A long, greasy stripe edged with charges poses a double problem: a binder has to fit the nonpolar side chains closely while getting along with the polar groups beside them. The site here, a largely helical face of the plasmid mobilization relaxosome protein MobC from Helicobacter bilis, is of this kind, and the starting minibinder lays two helices along it.

The target sequence is: MIYDSKILNSKELEALALTRTELNKIGVNINQIARTLNTQKEAKIDTRLLKILENLQEALTLLRNDIKMICHTSQGLLK

The starting binder is: MSEFIKELKEIEKELDKLLKIAQSAFEDLISEVGDSDEKARIVKILAAILERIKRPYKPIKFLIKRVEEEEEEEEEEQ

A model of the two together, with the target as the first chain:
Amino acid sequence: MIYDSKILNSKELEALALTRTELNKIGVNINQIARTLNTQKEAKIDTRLLKILENLQEALTLLRNDIKMICHTSQGLLK
Amino acid sequence: MSEFIKELKEIEKELDKLLKIAQSAFEDLISEVGDSDEKARIVKILAAILERIKRPYKPIKFLIKRVEEEEEEEEEEQ
């Protein structure tokens, strides 16, 4: 599907790049929690936290994909 | 233009969803009985997640506002 696209100026592209950077840092923090849980030999943290972390990772992945699509659509107009 | 605004607003809605999920995780963990080094470490990381989710709102709201202002100016020139 070809989006109805807009050519973004450098300020707008920078806003999207900053957003992607912060989302990447959120992914790092989610991974840190996962590592902490993996070093826990005894399950002191219930499965609700694990499920919530899975939901958080899924929502993050969807958001990163949406921003990626916007960036690709904008760049595609220059070809 | 309105399709681009829809995509940007969808990103904002996705940020709202991330924030709610992270807030729920933080509240659930804080309400658990007991203190441990593992709990304290996870609480600190969840707090960092909450803070970081808030950062993208400003650039996204800025972008939405600029695009909306451009559409309003075009309509006013009718």
């Amino acid at each position: 599907m070809i989006y109805d696209s807009k050519i973004l100026n450098s300020k707008e592209l920078e806003a999207l790049a900053l957003t992607r950077t912060e989302l990447n840092k959120i992914g790092v923090n989610i991974n840190q929690i996962a590592r902490t849980l993996n070093t826990q030999k005894e399950a002191k943290i219930d499965t609700r936290l694990l499920k919530i972390l899975e939901n958080l990772q899924e929502a993050l992945t969807l958001l990163r994909n949406d921003i990626k699509m916007i960036c690709h659509t904008s760049q595609g107009l220059l070809k | 233009m309105s399709e681009f605004i829809k995509e940007l607003k969808e990103i904002e809605k996705e940020l709202d969803k991330l924030l709610k999920i992270a807030q729920s995780a933080f509240e659930d963990l804080i309400s658990e009985v007991g203190d441990s080094d593992e709990k304290a470490r996870i609480v600190k990381i969840l707090a960092a997640i909450l803070e970081r989710i808030k950062r993208p709102y400003k650039p996204i709201k800025f972008l939405i506002k600029r695009v909306e202002e451009e559409e309003e100016e075009e309509e006013e020139e009718q």

All structures and outcomes here are a model's predictions, with nothing measured. Each mutant is built on the best design so far and compared with it, and every swap is in the binder.

The first mutant, L63K, changes a leucine on the binder's second helix that rests against target E12 and L16. It is disfavored by the calculation, and no reliable binding geometry emerges. Lysine could in principle pair with that glutamate, but losing leucine's nonpolar contact probably costs more.

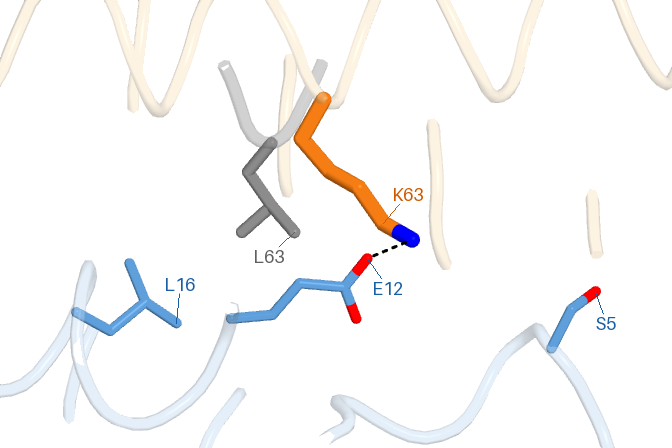
Binder swap L63K near target S5, E12 and L16, with the old side chain gray, the new one orange and the target's residues blue. Here and below, any dashes link polar atoms that lie close in one sampled model; the text counts only contacts that most of the models share.

E32H + A48L + P56Y alters a loop glutamate near target D46, an alanine that grazes target N29, and a proline against target T19 and E22. The modelled interaction gets weaker. The binder's placement is uncertain, and no single swap can be blamed.

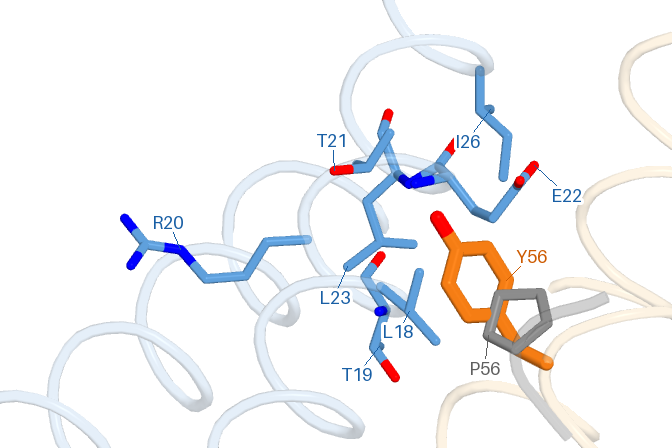
P56Y, overlaid on the earlier design's pose, among target T19, E22, L23 and I26.

A25V enlarges a first-helix alanine that touches target I52. This is predicted to diminish binding. The new contacts are unresolved, but a branched valine may fit the spot poorly, and it suits a helix less well than alanine.

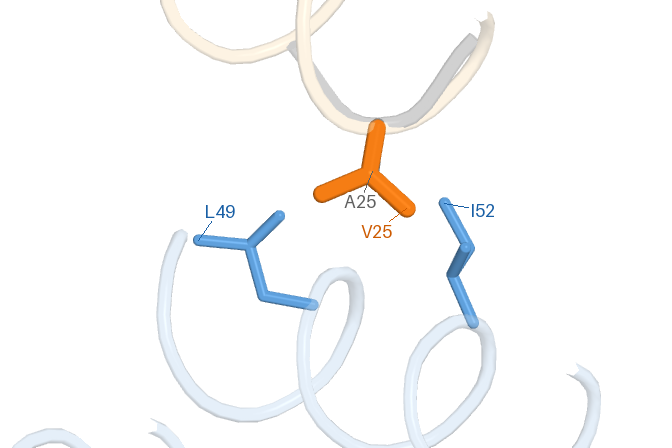
A25V beside target L49 and I52.

I45A trims a second-helix isoleucine lying across target N29, Q32 and I33. Predicted binding stays about the same, and the swap is not kept. With no dependable structure for the mutant, the contacts cannot explain this tolerance.

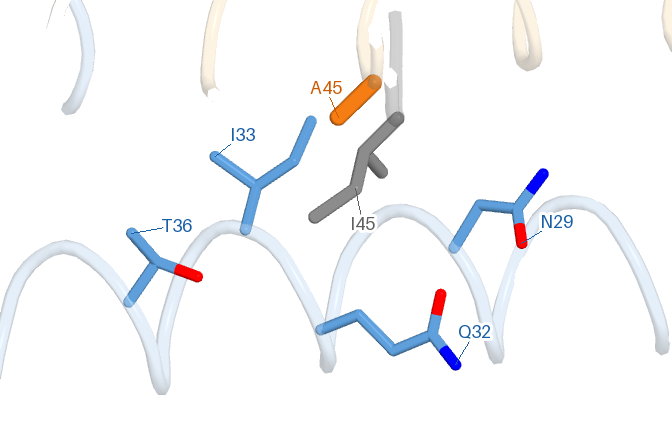
I45A facing target N29, Q32, I33 and T36.

E7K + I60L + L63F replaces binder E7, which meets target I70, binder I60, which meets target T19, and the leucine over target E12 and L16. The combination is predicted to destabilize the complex. No clear arrangement is found; side-chain shape may matter at the two nonpolar positions, but the charge reversal could also be responsible.

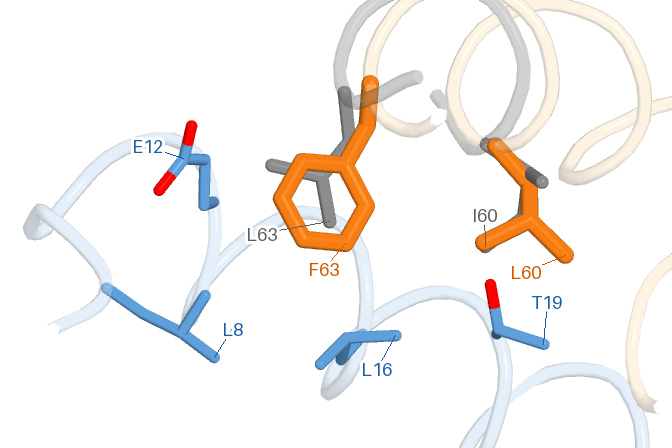
L63F and I60L near target L8, E12, L16 and T19.

I60N changes only the isoleucine against target T19. The calculation disfavors it and cannot place the binder firmly. Asparagine is polar and a poor helix former, so it may give up both packing and helix stability.

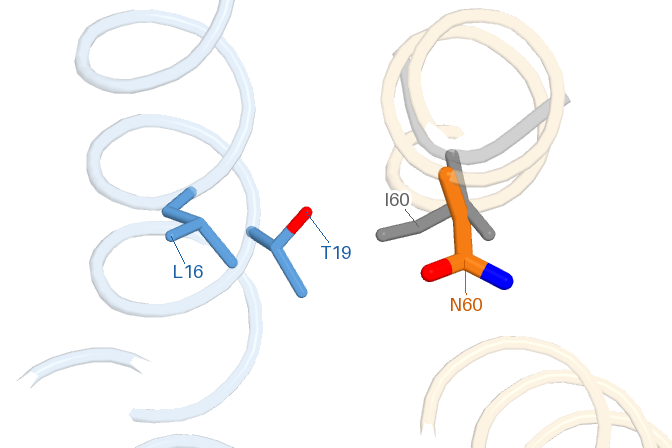
I60N next to target L16 and T19.

E38L replaces a glutamate near the start of the second helix, in contact with target Q40. The modelled interaction gets much stronger, and this becomes the best design so far. The leucine reaches target T36 and L37 as well as Q40, and binder R41 now meets target T36, although contacts from binder I49 to target I30 and binder P56 to target T19 drop away. A nonpolar side chain probably extends the hydrophobic seam where a carboxylate would be costly to bury.

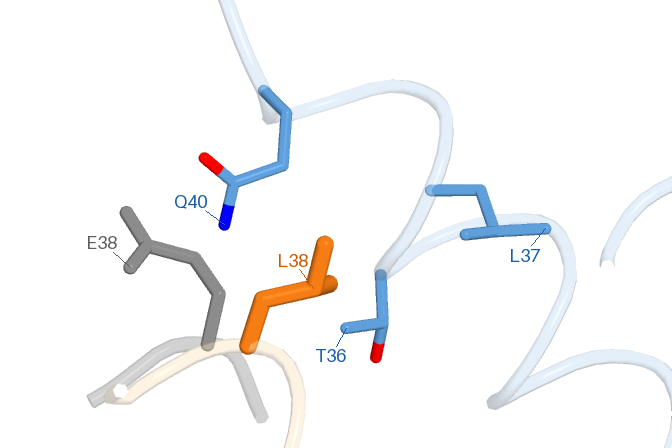
E38L with target T36, L37 and Q40.

On that background, F4L + L63D + E70A changes the phenylalanine against target L8 and I70, the leucine against target L8, E12 and L16, and a glutamate near target E12. The mutant is strongly disfavored by the calculation. Its geometry is unsettled; an aspartate among leucines and beside a glutamate is a plausible culprit, though it is not tested alone.

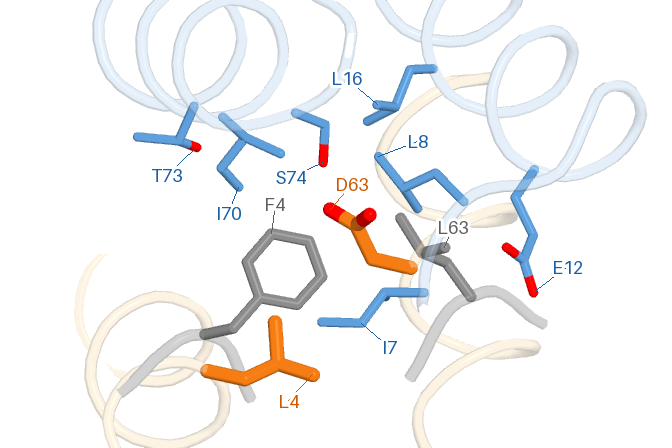
F4L and L63D, superimposed on the earlier design's pose, near target L8, E12, L16 and I70.

R66E reverses the charge of a second-helix arginine that forms a salt bridge with target E12. The modelled interaction is essentially unchanged, so arginine stays. The new glutamate lies against target E12 despite their like charges, and binder I49 regains target I30. This salt bridge may be worth little, as is common for ion pairs exposed to water.

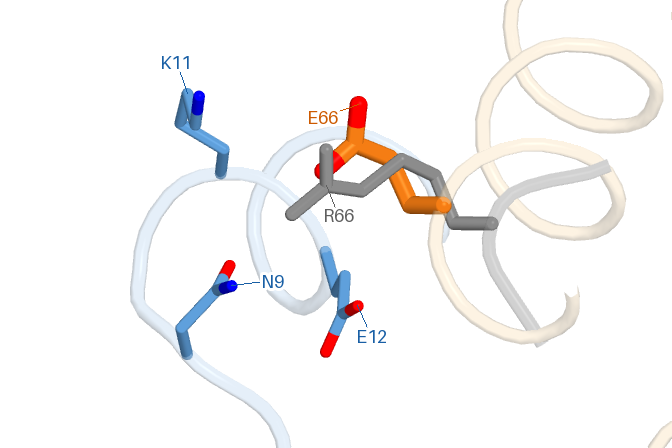
R66E beside target N9, K11 and E12.

L38F + R41M + E70Q changes the leucine on target T36, L37 and Q40, the arginine on target T36, and the glutamate near target E12. It is predicted to diminish binding sharply, and yields no trustworthy structure. The phenyl ring may be too bulky for the leucine's place, but the swaps cannot be separated.

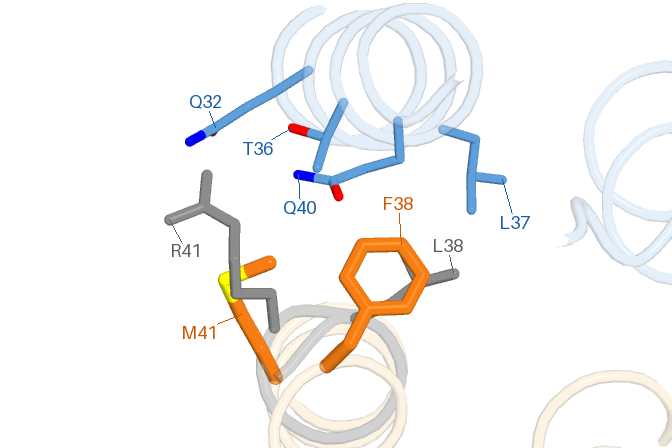
L38F and R41M with target Q32, T36, L37 and Q40.

A25Q returns to the alanine against target I52. The modelled interaction gets far weaker, with no well-defined docking. Since valine is also disfavored, there may be little room here for a larger side chain, polar or not.

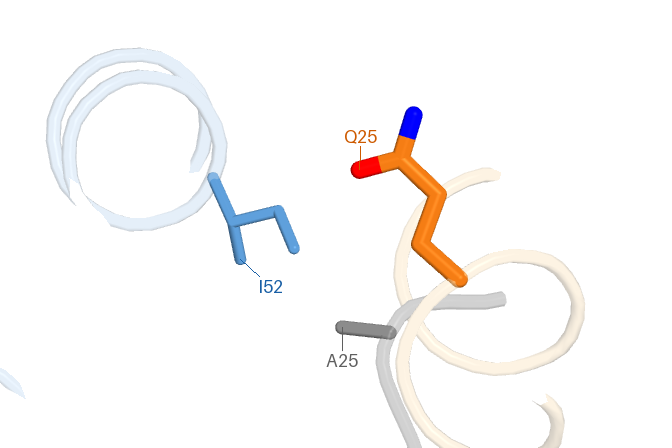
A25Q, laid onto the earlier design's pose, beside target I52.

D28Q + I60Q + E70D alters a first-helix aspartate with no lasting target contact, the isoleucine on target T19, and the glutamate near target E12. This is predicted to destabilize the complex greatly. The new contacts are unknown, though a penalty for polarity at binder position 60 would agree with I60N.

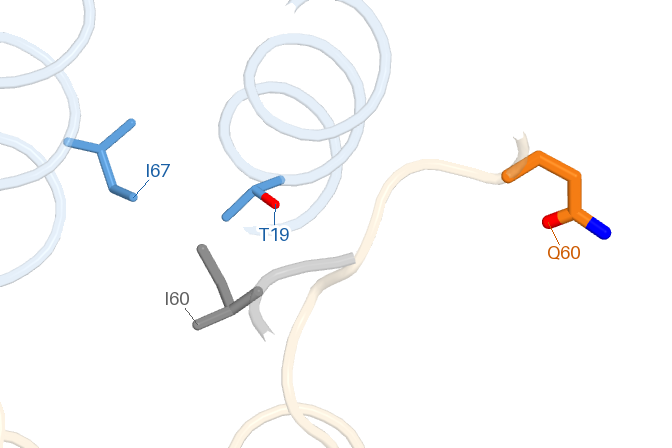
I60Q, overlaid on the earlier design's pose, with target T19 and I67.

A22I + A25G + L63H replaces an alanine that brushes target L56, the alanine on target I52, and the leucine on target L8, E12 and L16. The calculation heavily disfavors it and settles on no binding mode. Crowding by isoleucine, helix loosening by glycine and loss of the leucine could each contribute.

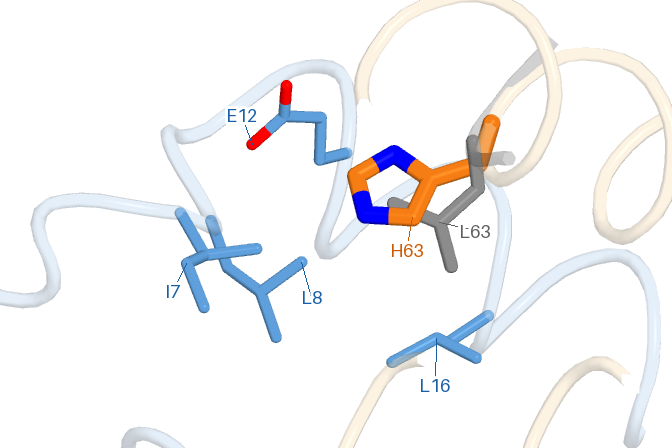
L63H, set onto the earlier design's pose, near target I7, L8, E12 and L16.

E70R changes only the second-helix glutamate that sits near the like charge of target E12. It is predicted to boost binding and is carried forward with E38L. The arginine forms a salt bridge with target E12 and a hydrogen bond to the backbone of target I7. Turning repulsion into attraction probably helps, though the indifference to R66E suggests that the backbone bond may matter too. Earlier swaps at position 70 came with other changes and supplied no positive charge.

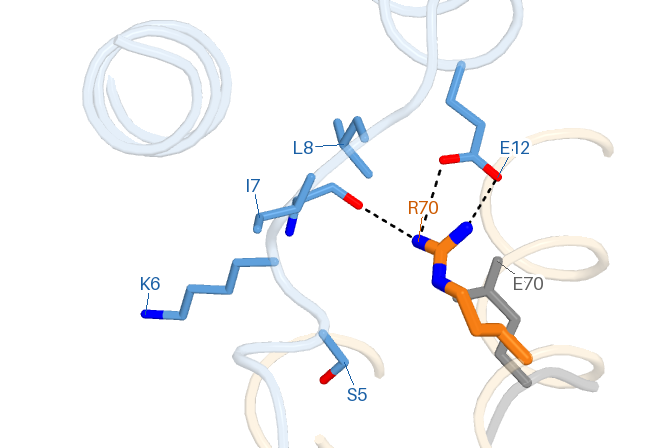
E70R alongside target S5, K6, I7, L8 and E12.

P59L replaces a second-helix proline resting on target A15. Predicted binding hardly moves, and proline is retained. Leucine touches target A15 and L18, but contacts elsewhere are both gained and lost, so the changes may cancel.

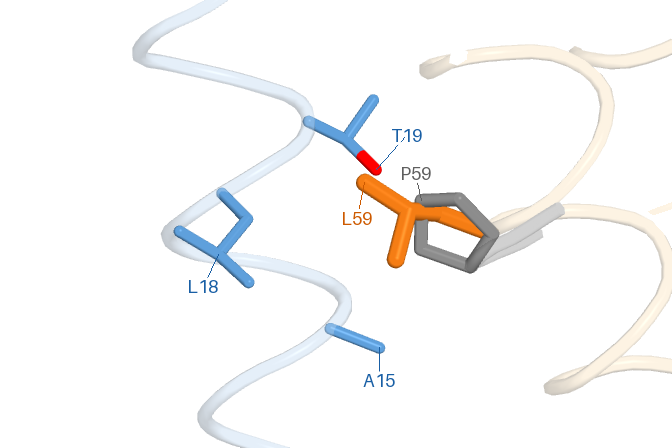
P59L near target A15, L18 and T19.

L18V + D28R + I42V changes a first-helix leucine on target A59, the aspartate lacking a steady partner, and a second-helix isoleucine on target I33 and T36. The mutant is favored by the calculation, and all three swaps are kept. Binder V18 still meets target A59, binder V42 meets target I33 and L37, and binder R28 forms a salt bridge with target D46 while lying along target I52 and the like-charged R48. Binder A22, L46 and I49 gain nonpolar contacts, while some others go, including a salt bridge from binder E32 to target R48. The new ion pair may help, or the smaller valines may let the helices settle closer; no swap is isolated.

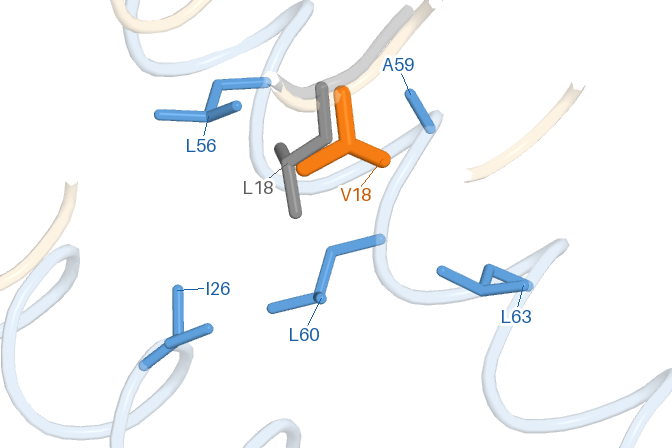
L18V among target I26, L56, A59, L60 and L63.

The best design overall carries L18V + D28R + E38L + I42V + E70R. It is predicted to bind far better than the start, with a confidently modelled interface.

Its sequence is: MSEFIKELKEIEKELDKVLKIAQSAFERLISEVGDSDLKARVVKILAAILERIKRPYKPIKFLIKRVEEREEEEEEEQ

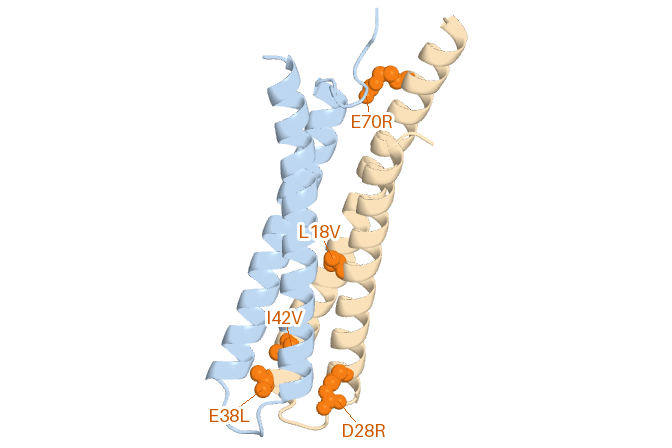
The whole final complex, with the target pale blue, the binder pale orange and side chains that differ from the start as orange spheres.

Against this target, the predictions favor a long nonpolar seam. Binder F4, I11, L15, V18 and I21 follow the target helix bearing L56, A59, L63 and I70, while binder V42, L46, I49 and I53 cover target I26, I30, I33 and L37. The clearest predicted gain comes from leucine at binder position 38, beside target T36 and Q40. At the edges, the calculation favors arginine at binder position 70, which reaches target E12 and the nearby backbone (at target S5 in the final model). Arginine at binder position 28, opposite target D46, is supported only together with the two valines.

The predictions also favor keeping binder A25 small and retaining the aliphatic binder I60 and L63, whereas binder positions 45, 59 and 66 each tolerate the one swap tried. What they argue against is added bulk at binder position 25, polar or charged side chains at 60 and 63, and glutamate at 38 or 70.